How do you grip a small greasy patch that is ringed with charge? That is the problem posed by this site on a type II toxin-antitoxin system HicA family toxin from Oxalobacteraceae. Its helices and loops present alanines, leucines, a valine and a tryptophan among lysines, arginines and a glutamate, and charged groups are costly to strip of water unless they find a partner.

Here is the target: MSLTRPIESHTMNKAAEKLYAAMSANPTNWRLLELKTIAKRHRLEWHMDGSHCVFKQDDGQLLSVPSHGVIKVHYVKEFVLFVKGV

And here is our starting minibinder, 92 residues long: DDDDDDIKEIFGDFKYEYKLETEWLKKNGREDLLEKLYKLFIKFLFKLIKAFKKFKGDKEELDEILILILARWRKEFAKNFGGDFFYDYNNQ

This is the structural model for those sequences.
């Protein structure tokens, strides 16, 4: 992991944040593992409910996404917003 | 223990996706591209192994780096082989 430039700031460009930025810029072709990786960095809990992974915010809001294959764009867009609201 | 499961999942996903991509190329009559795909797979396999062996940060940072490499593998496939149909095929 490395900083993108030398400035007076904390190390803010962890790999999960690079994933989040790429996902925000282009929500196509993502799988659940990337969503979980971003969620873990942002301290979101999740559990499996059948074929879906259910992410939970501190305020109790839930987002359910399919767990298999490439995640449809609308779920990825909702996940990006869900993480941003943290 | 949980980190071990994540690493196994990353490498498992990588191998499985290579298998699916290979099968898709064969199904679409593009056996001419199998060597190109193999070379790309080996390139990214080495990237994963190198990151795993040389990374000195904590486990969470390692997992994030491996998953980033995996994500870039998928995008490289889409760029060079028309992998957007994998996206459509798997999104139902």
């Amino acid at each position: 992991m490395s900083l993108t430039r030398p400035i007076e700031s904390h190390t803010m460009n962890k790999a999960a944040e690079k994933l989040y930025a790429a996902m925000s810029a282009n929500p196509t072709n993502w799988r659940l593992l990337e969503l979980k990786t971003i969620a873990k960095r942002h301290r979101l809990e999740w559990h499996m409910d059948g074929s879906h992974c259910v992410f939970k915010q501190d305020d109790g809001q839930l987002l359910s996404v399919p767990s298999h294959g490439v995640i449809k764009v609308h779920y990825v867009k909702e996940f990006v917003l869900f993480v941003k609201g943290v | 223990d949980d980190d071990d499961d994540d690493i196994k999942e990353i490498f498992g996903d990588f191998k499985y996706e290579y298998k699916l991509e290979t099968e898709w190329l064969k199904k679409n009559g593009r056996e001419d591209l199998l060597e190109k795909l193999y070379k790309l797979f080996i390139k990214f396999l080495f990237k994963l192994i190198k990151a795993f062996k040389k990374f000195k940060g904590d486990k969470e940072e390692l997992d994030e780096i491996l998953i980033l490499i995996l994500a870039r593998w998928r995008k490289e496939f889409a760029k060079n082989f028309g992998g957007d149909f994998f996206y459509d095929y798997n999104n139902q």

Every structure and every effect on binding here is computed, not measured. Each mutant is built on the best design so far, the current lead, and compared with it.

## Mutant 1: I67L and N90E

What I67L and N90E produce is tighter predicted binding. On the binder's third helix, Leu67 sits against target Leu19, Leu33, Glu34 and Thr37, just as isoleucine does, while loop position 90 only grazes the target either way. The pose shifts, so leucine may fit the patch better, but we cannot divide the credit. Both replacements are carried forward.

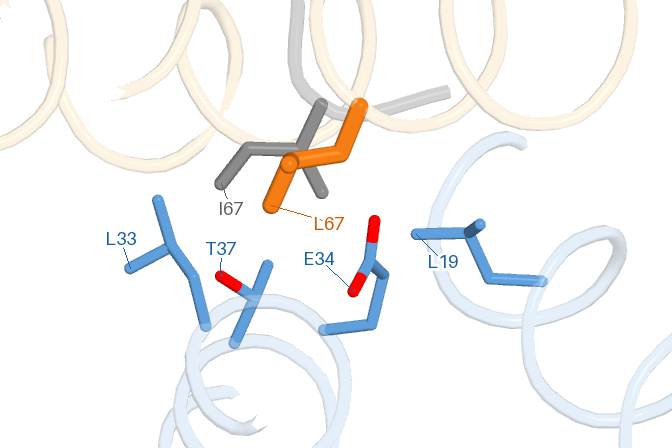
I67L, with the old side chain in gray, the new in orange, and target Leu19, Leu33, Glu34 and Thr37 in blue. These views use one predicted model apiece and draw its polar contacts as dashes; only those that persist from model to model count as bonds in the text.

## Mutant 2: E17D

For the E17D mutant, predicted affinity declines sharply. Glu17, on the binder's first helix, forms a salt bridge with target Arg31, and with aspartate no reliable complex emerges. The charge is the same, so the missing methylene may matter, through reach or through helix stability. We keep the current lead.

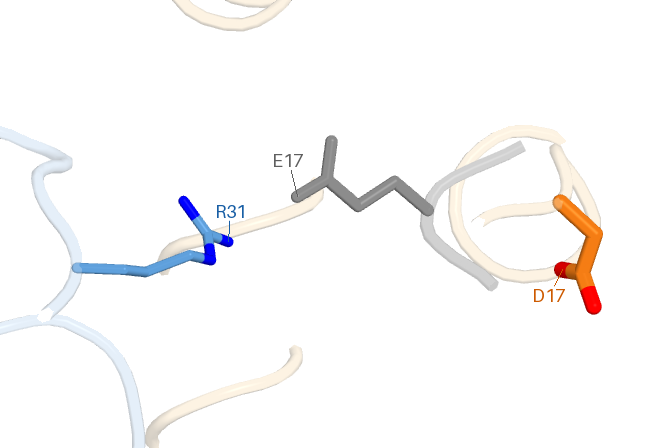
E17D laid onto the earlier pose, beside target Arg31.

## Mutant 3: E61N and D88F

The binder with E61N and D88F is predicted to be comparable to the current lead. Where its Glu61 brushes target Asn13 and Arg41, Asn61 rests against Met12 and hydrogen-bonds to Arg41. Binder position 88 makes no lasting contact either way. The new contacts bring no net gain, and neither replacement is kept.

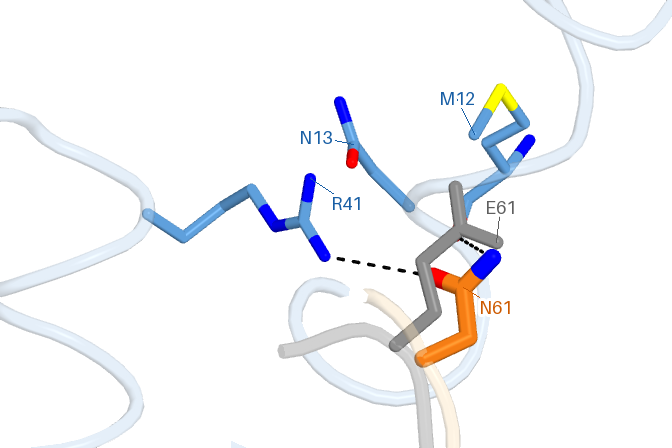
E61N with target Met12, Asn13 and Arg41.

## Mutant 4: E64F and R74Y

We modify the binder through E64F and R74Y, and its computed affinity falls steeply. In the current lead, Glu64 pairs with target Arg41, and Arg74 with target Glu34. Aromatic rings can form neither salt bridge, which may be why this mutant cannot be placed with confidence. Either replacement could be responsible, and both are dropped.

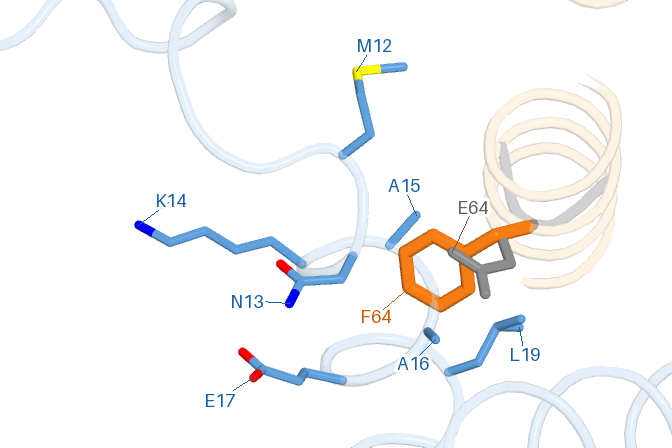
E64F laid onto the earlier pose, near target Ala15, Ala16 and Leu19.

## Mutant 5: E64I

Under E64I, predicted binding is severely impaired. Besides pairing with target Arg41, the binder's Glu64 lies against target Ala15, Ala16 and Thr37. Those neighbours might seem to welcome isoleucine, yet no convincing pose results. Hydrophobic packing apparently cannot stand in for glutamate, which stays.

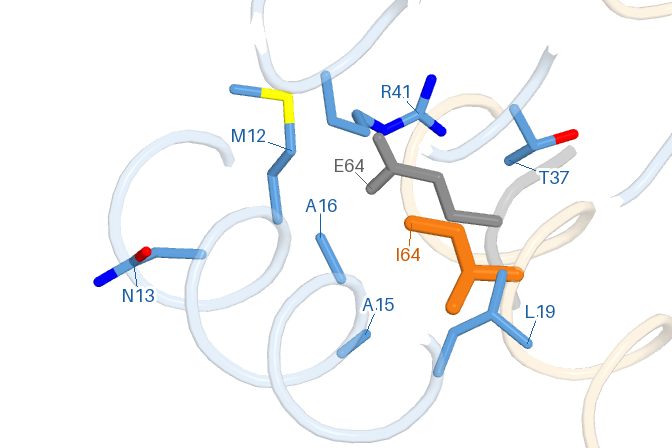
E64I among target Ala15, Ala16, Thr37 and Arg41.

## Mutant 6: F86Y

Following F86Y, predicted affinity increases greatly over the current lead. In the binder's tail loop, Phe86 has no stable contact, whereas Tyr86 leans on target Val70.

The pose also shifts. Binder Phe85 gains a backbone hydrogen bond to target Asn29, binder Glu60 settles against target Arg41, and binder Asp13 takes over from Glu17 in pairing with target Arg31. One added hydroxyl seems to reseat the loop and adjust the wider interface. This becomes the current lead.

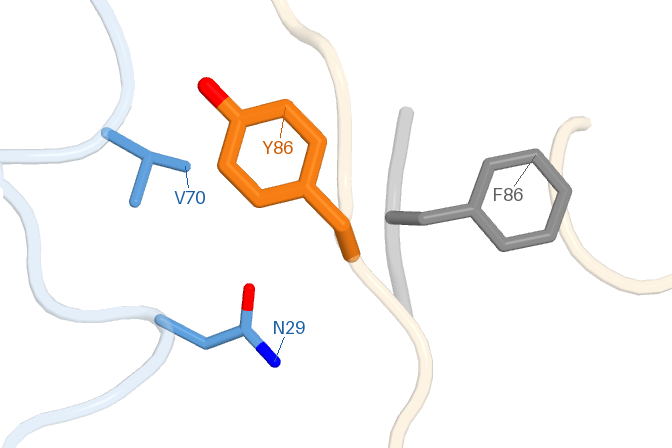
F86Y with target Asn29 and Val70.

## Mutant 7: E60D and E64Q

What E60D and E64Q produce is far weaker predicted binding. Both binder glutamates form salt bridges with target Arg41, and once one is shortened and the other neutralized, the binding mode becomes uncertain. Disrupting that acidic pair is a plausible cause, though we cannot separate the effects. Both glutamates stay.

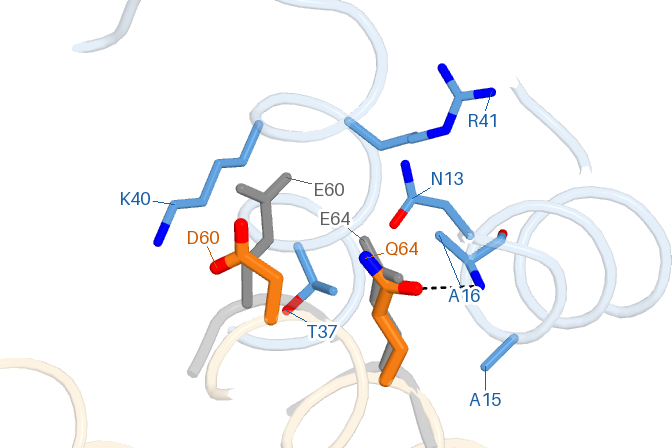
E64Q and E60D with target Ala15, Ala16, Thr37, Lys40 and Arg41.

## Mutant 8: E60F and Y87F

For the mutant with E60F and Y87F, modelled affinity declines heavily. Binder Phe60 still touches target Lys40, but loses glutamate's salt bridge and hydrogen bond to Arg41. Binder Tyr87 makes a backbone hydrogen bond to target Asn29, whereas Phe87 lies against target Thr28 and Val73.

In the shifted pose, binder Arg74 and Phe85 lose their hydrogen bonds to Asn29 as well. The new packing probably fails to repay these polar losses, and we keep neither replacement.

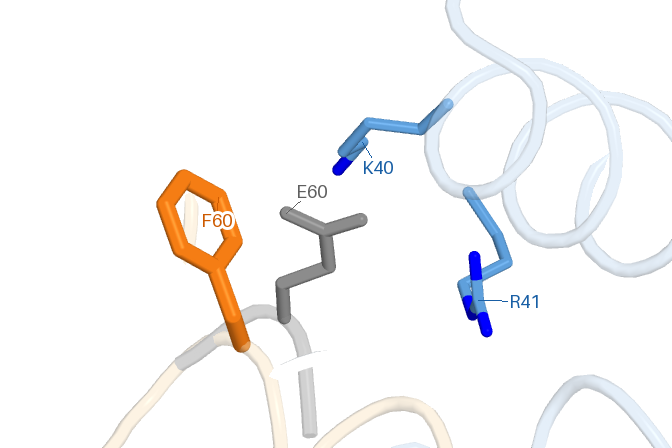
E60F beside target Lys40 and Arg41.

## Mutant 9: E64W

The binder with E64W is a far weaker predicted hit than the current lead. Its Glu64 fits against target Ala15, Ala16 and Thr37 while reaching Arg41; with tryptophan, no dependable pose is found. Bulk may add to the trouble, but lost charge is common to every replacement here so far. We set it aside.

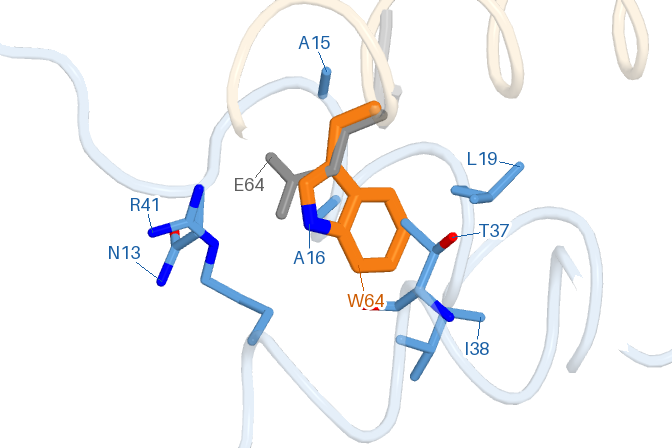
E64W laid onto the earlier pose, among target Ala15, Ala16, Thr37 and Arg41.

## Mutant 10: E64D and L67I

The binder is modified through E64D and L67I, and its predicted affinity falls a long way. No trustworthy complex remains. Aspartate keeps the charge but may be too short to reach target Arg41. Since binder position 67 also reverts to isoleucine at the leucine patch, this is no clean test of length. The current lead stands.

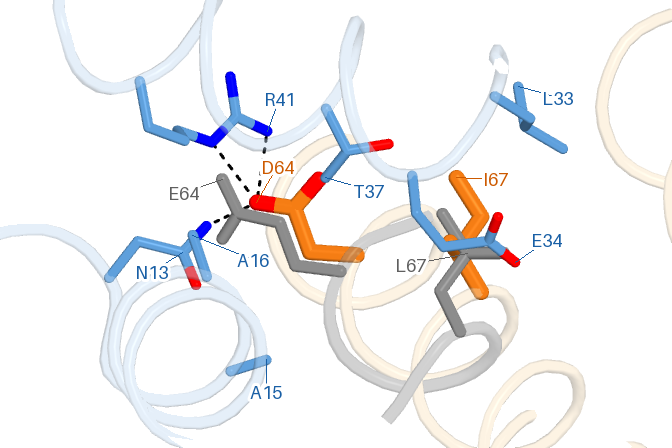
E64D and L67I with target Ala15, Ala16, Leu33, Glu34, Thr37 and Arg41.

## Mutant 11: Y89L

Under Y89L, computed binding is badly impaired. The binder's Tyr89 lies against target Arg31 and Val70, while leucine holds on to neither, and binder Glu60 also loses its packing against target Arg41. The ring may help through contact or by shaping the tail loop. Tyrosine stays.

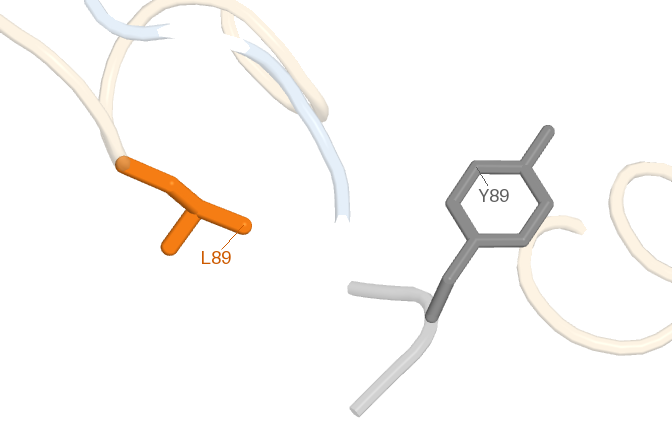
Y89L, with the old binder laid onto the new pose and no target residue close enough to draw.

## Mutant 12: D3Y and D13N

Following D3Y and D13N, predicted affinity increases relative to the current lead. Binder position 3 has no persistent contact before or after. Asn13 gives up aspartate's salt bridge but rests against target Arg31, which pairs with binder Glu17 again.

Notice that the shifted pose costs binder Tyr89 its packing on target Arg31 and Val70, so those contacts appear dispensable. The contacts do not clearly explain the gain or assign it to one replacement. Both are carried forward.

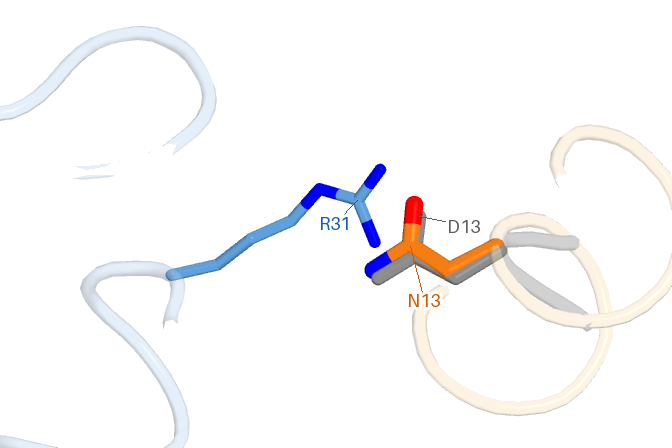
D13N beside target Arg31.

## Mutant 13: Y16D and T22K

What Y16D and T22K produce is much weaker modelled binding. Binder Tyr16 only skims target Arg31, and neither Asp16 nor either residue at position 22 keeps a target contact. The binder's tail gains some packing but loses the hydrogen bond from Phe85 to target Asn29. These changes hardly explain so large a drop; perhaps the first helix is destabilized. Neither replacement is kept.

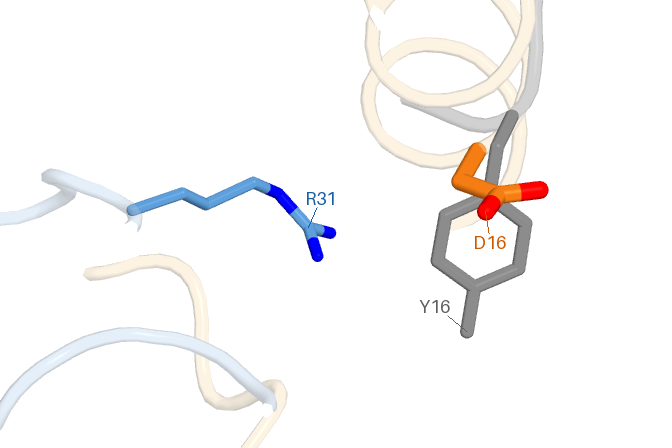
Y16D near target Arg31.

## Mutant 14: R74T

For the R74T mutant, predicted affinity declines drastically. Despite lying near the like-charged target Arg31, the binder's Arg74 bridges to target Glu34 and hydrogen-bonds to the backbone of Asn29. Threonine is short and neutral, presumably does neither job, and leaves the pose unresolved. Arginine stays.

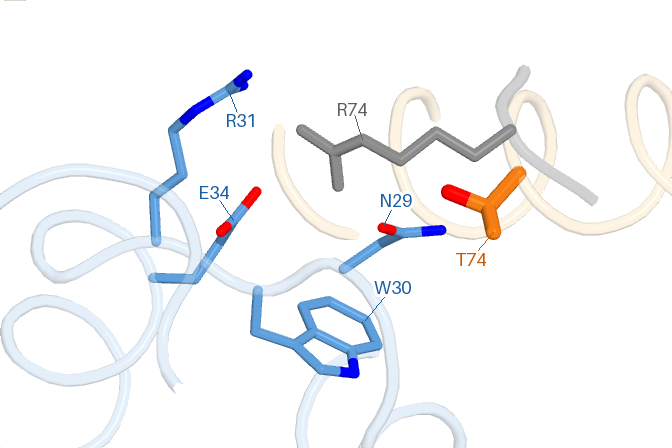
R74T laid onto the earlier pose, with target Asn29, Trp30, Arg31 and Glu34.

## Mutant 15: E17D

The binder with E17D is again a far weaker predicted hit than the current lead. The salt bridge from its Glu17 to target Arg31 gives way to an ill-defined complex. Recall, though, that F86Y improves the prediction while losing this bridge, so aspartate's poorer helix propensity may matter alongside reach. We retain glutamate.

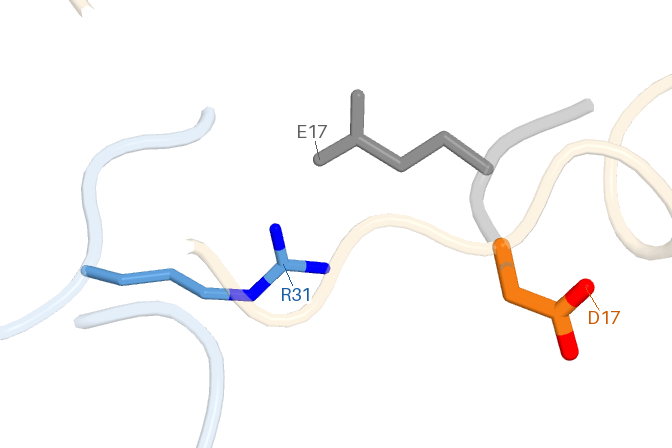
E17D overlaid on the earlier design's pose, next to target Arg31.

## Mutant 16: E61K

We modify the binder through E61K, and its computed affinity holds steady. Its Glu61 only grazes target Arg41, and Lys61 makes no consistent contact, although the pose is different. Tolerance of a charge reversal suggests a peripheral position. The current lead is unchanged.

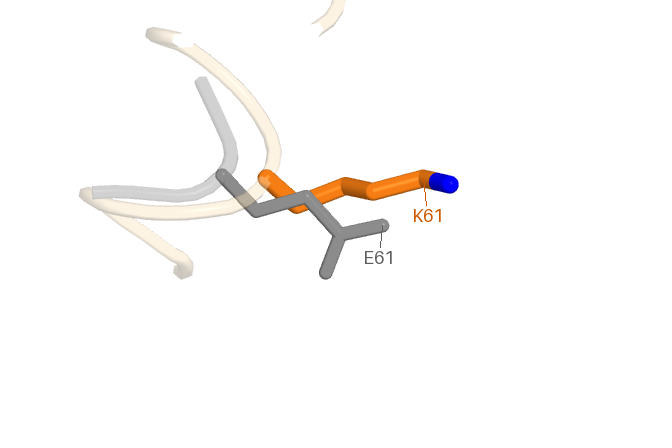
E61K, with the old binder laid onto the new pose and no target residue within drawing distance.

## Mutant 17: E61K and R74T

Under E61K and R74T, predicted binding is greatly impaired. Without the binder arginine that links to target Asn29 and Glu34, no credible pose appears. We have seen each replacement alone, so R74T is the likely cause, and E61K offers no rescue. Both are dropped.

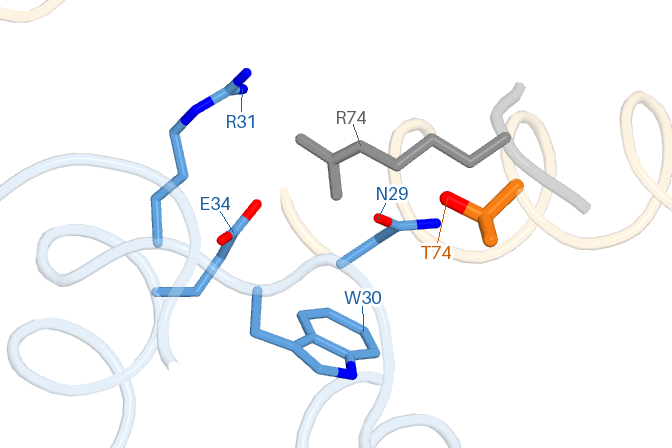
R74T overlaid on the earlier pose, beside target Asn29, Trp30, Arg31 and Glu34.

## Mutant 18: F44Y and E76A

Following F44Y and E76A, predicted affinity is maintained at about the level of the current lead. These positions, on the binder's second and third helices, do not engage the target before or after, which probably explains the indifference. Neither is adopted.

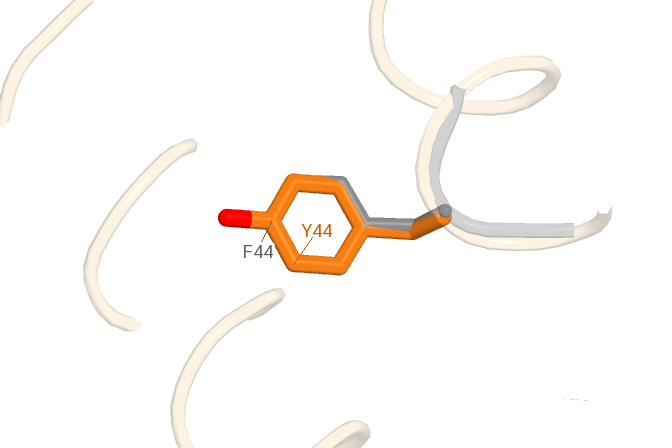
F44Y, with no target residue near enough to draw.

## Mutant 19: E9P and E60F

What E9P and E60F produce is far weaker predicted binding. Binder Glu9 lies against target Leu33, and binder Glu60 pairs with target Arg41; the mutant has no well-defined pose. Proline may disturb the first helix, and phenylalanine cannot form the salt bridge, so either could contribute. We keep neither.

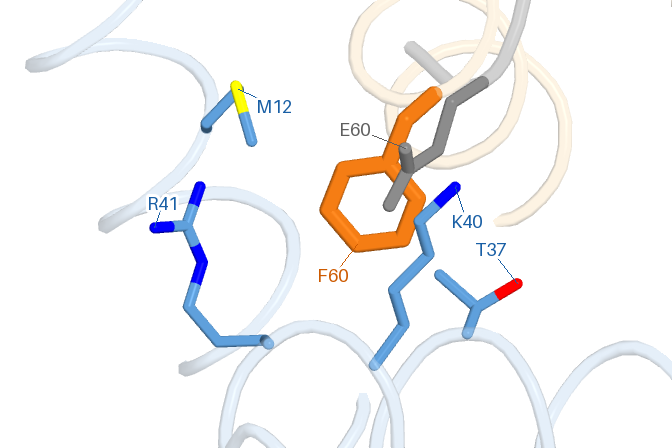
E60F with target Met12, Thr37, Lys40 and Arg41.

## What this target wants

The best design is mutant 12, which carries D3Y, D13N, I67L, F86Y and N90E. It has a confidently modelled interface and is predicted to bind far better than the start.

Here is its sequence: DDYDDDIKEIFGNFKYEYKLETEWLKKNGREDLLEKLYKLFIKFLFKLIKAFKKFKGDKEELDEILLLILARWRKEFAKNFGGDFYYDYENQ

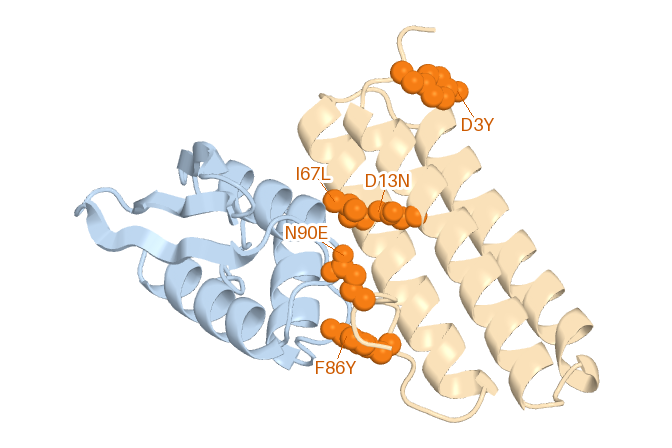
The whole final complex, with the target in pale blue, the binder in pale orange, and side chains that differ from the start as orange spheres.

The predictions favor a helix that lays nonpolar side chains on the greasy patch and long charged ones around it. Binder Leu67 and Leu68 cover target Ala15, Leu19 and Leu33, while binder Ala71 meets target Trp30. Glutamate at binder position 64 pairs with target Arg41, and arginine at 74 ties target Glu34 to the Asn29 backbone. Glutamate also looks preferable at 60, though it is never replaced alone.

On the binder's first helix, they favor glutamate at 17 facing target Arg31, with a neutral asparagine accepted at 13. In the tail, they favor tyrosine at 86 against target Val70, tyrosine over leucine at 89, and a backbone that hydrogen-bonds to target Asn29 from positions 85 and 87.

Binder positions 44, 61 and 76 appear tolerant. What the predictions warn against is shortening Glu17, or trading Glu64 or Arg74 for uncharged side chains, even where the neighbouring surface looks hydrophobic.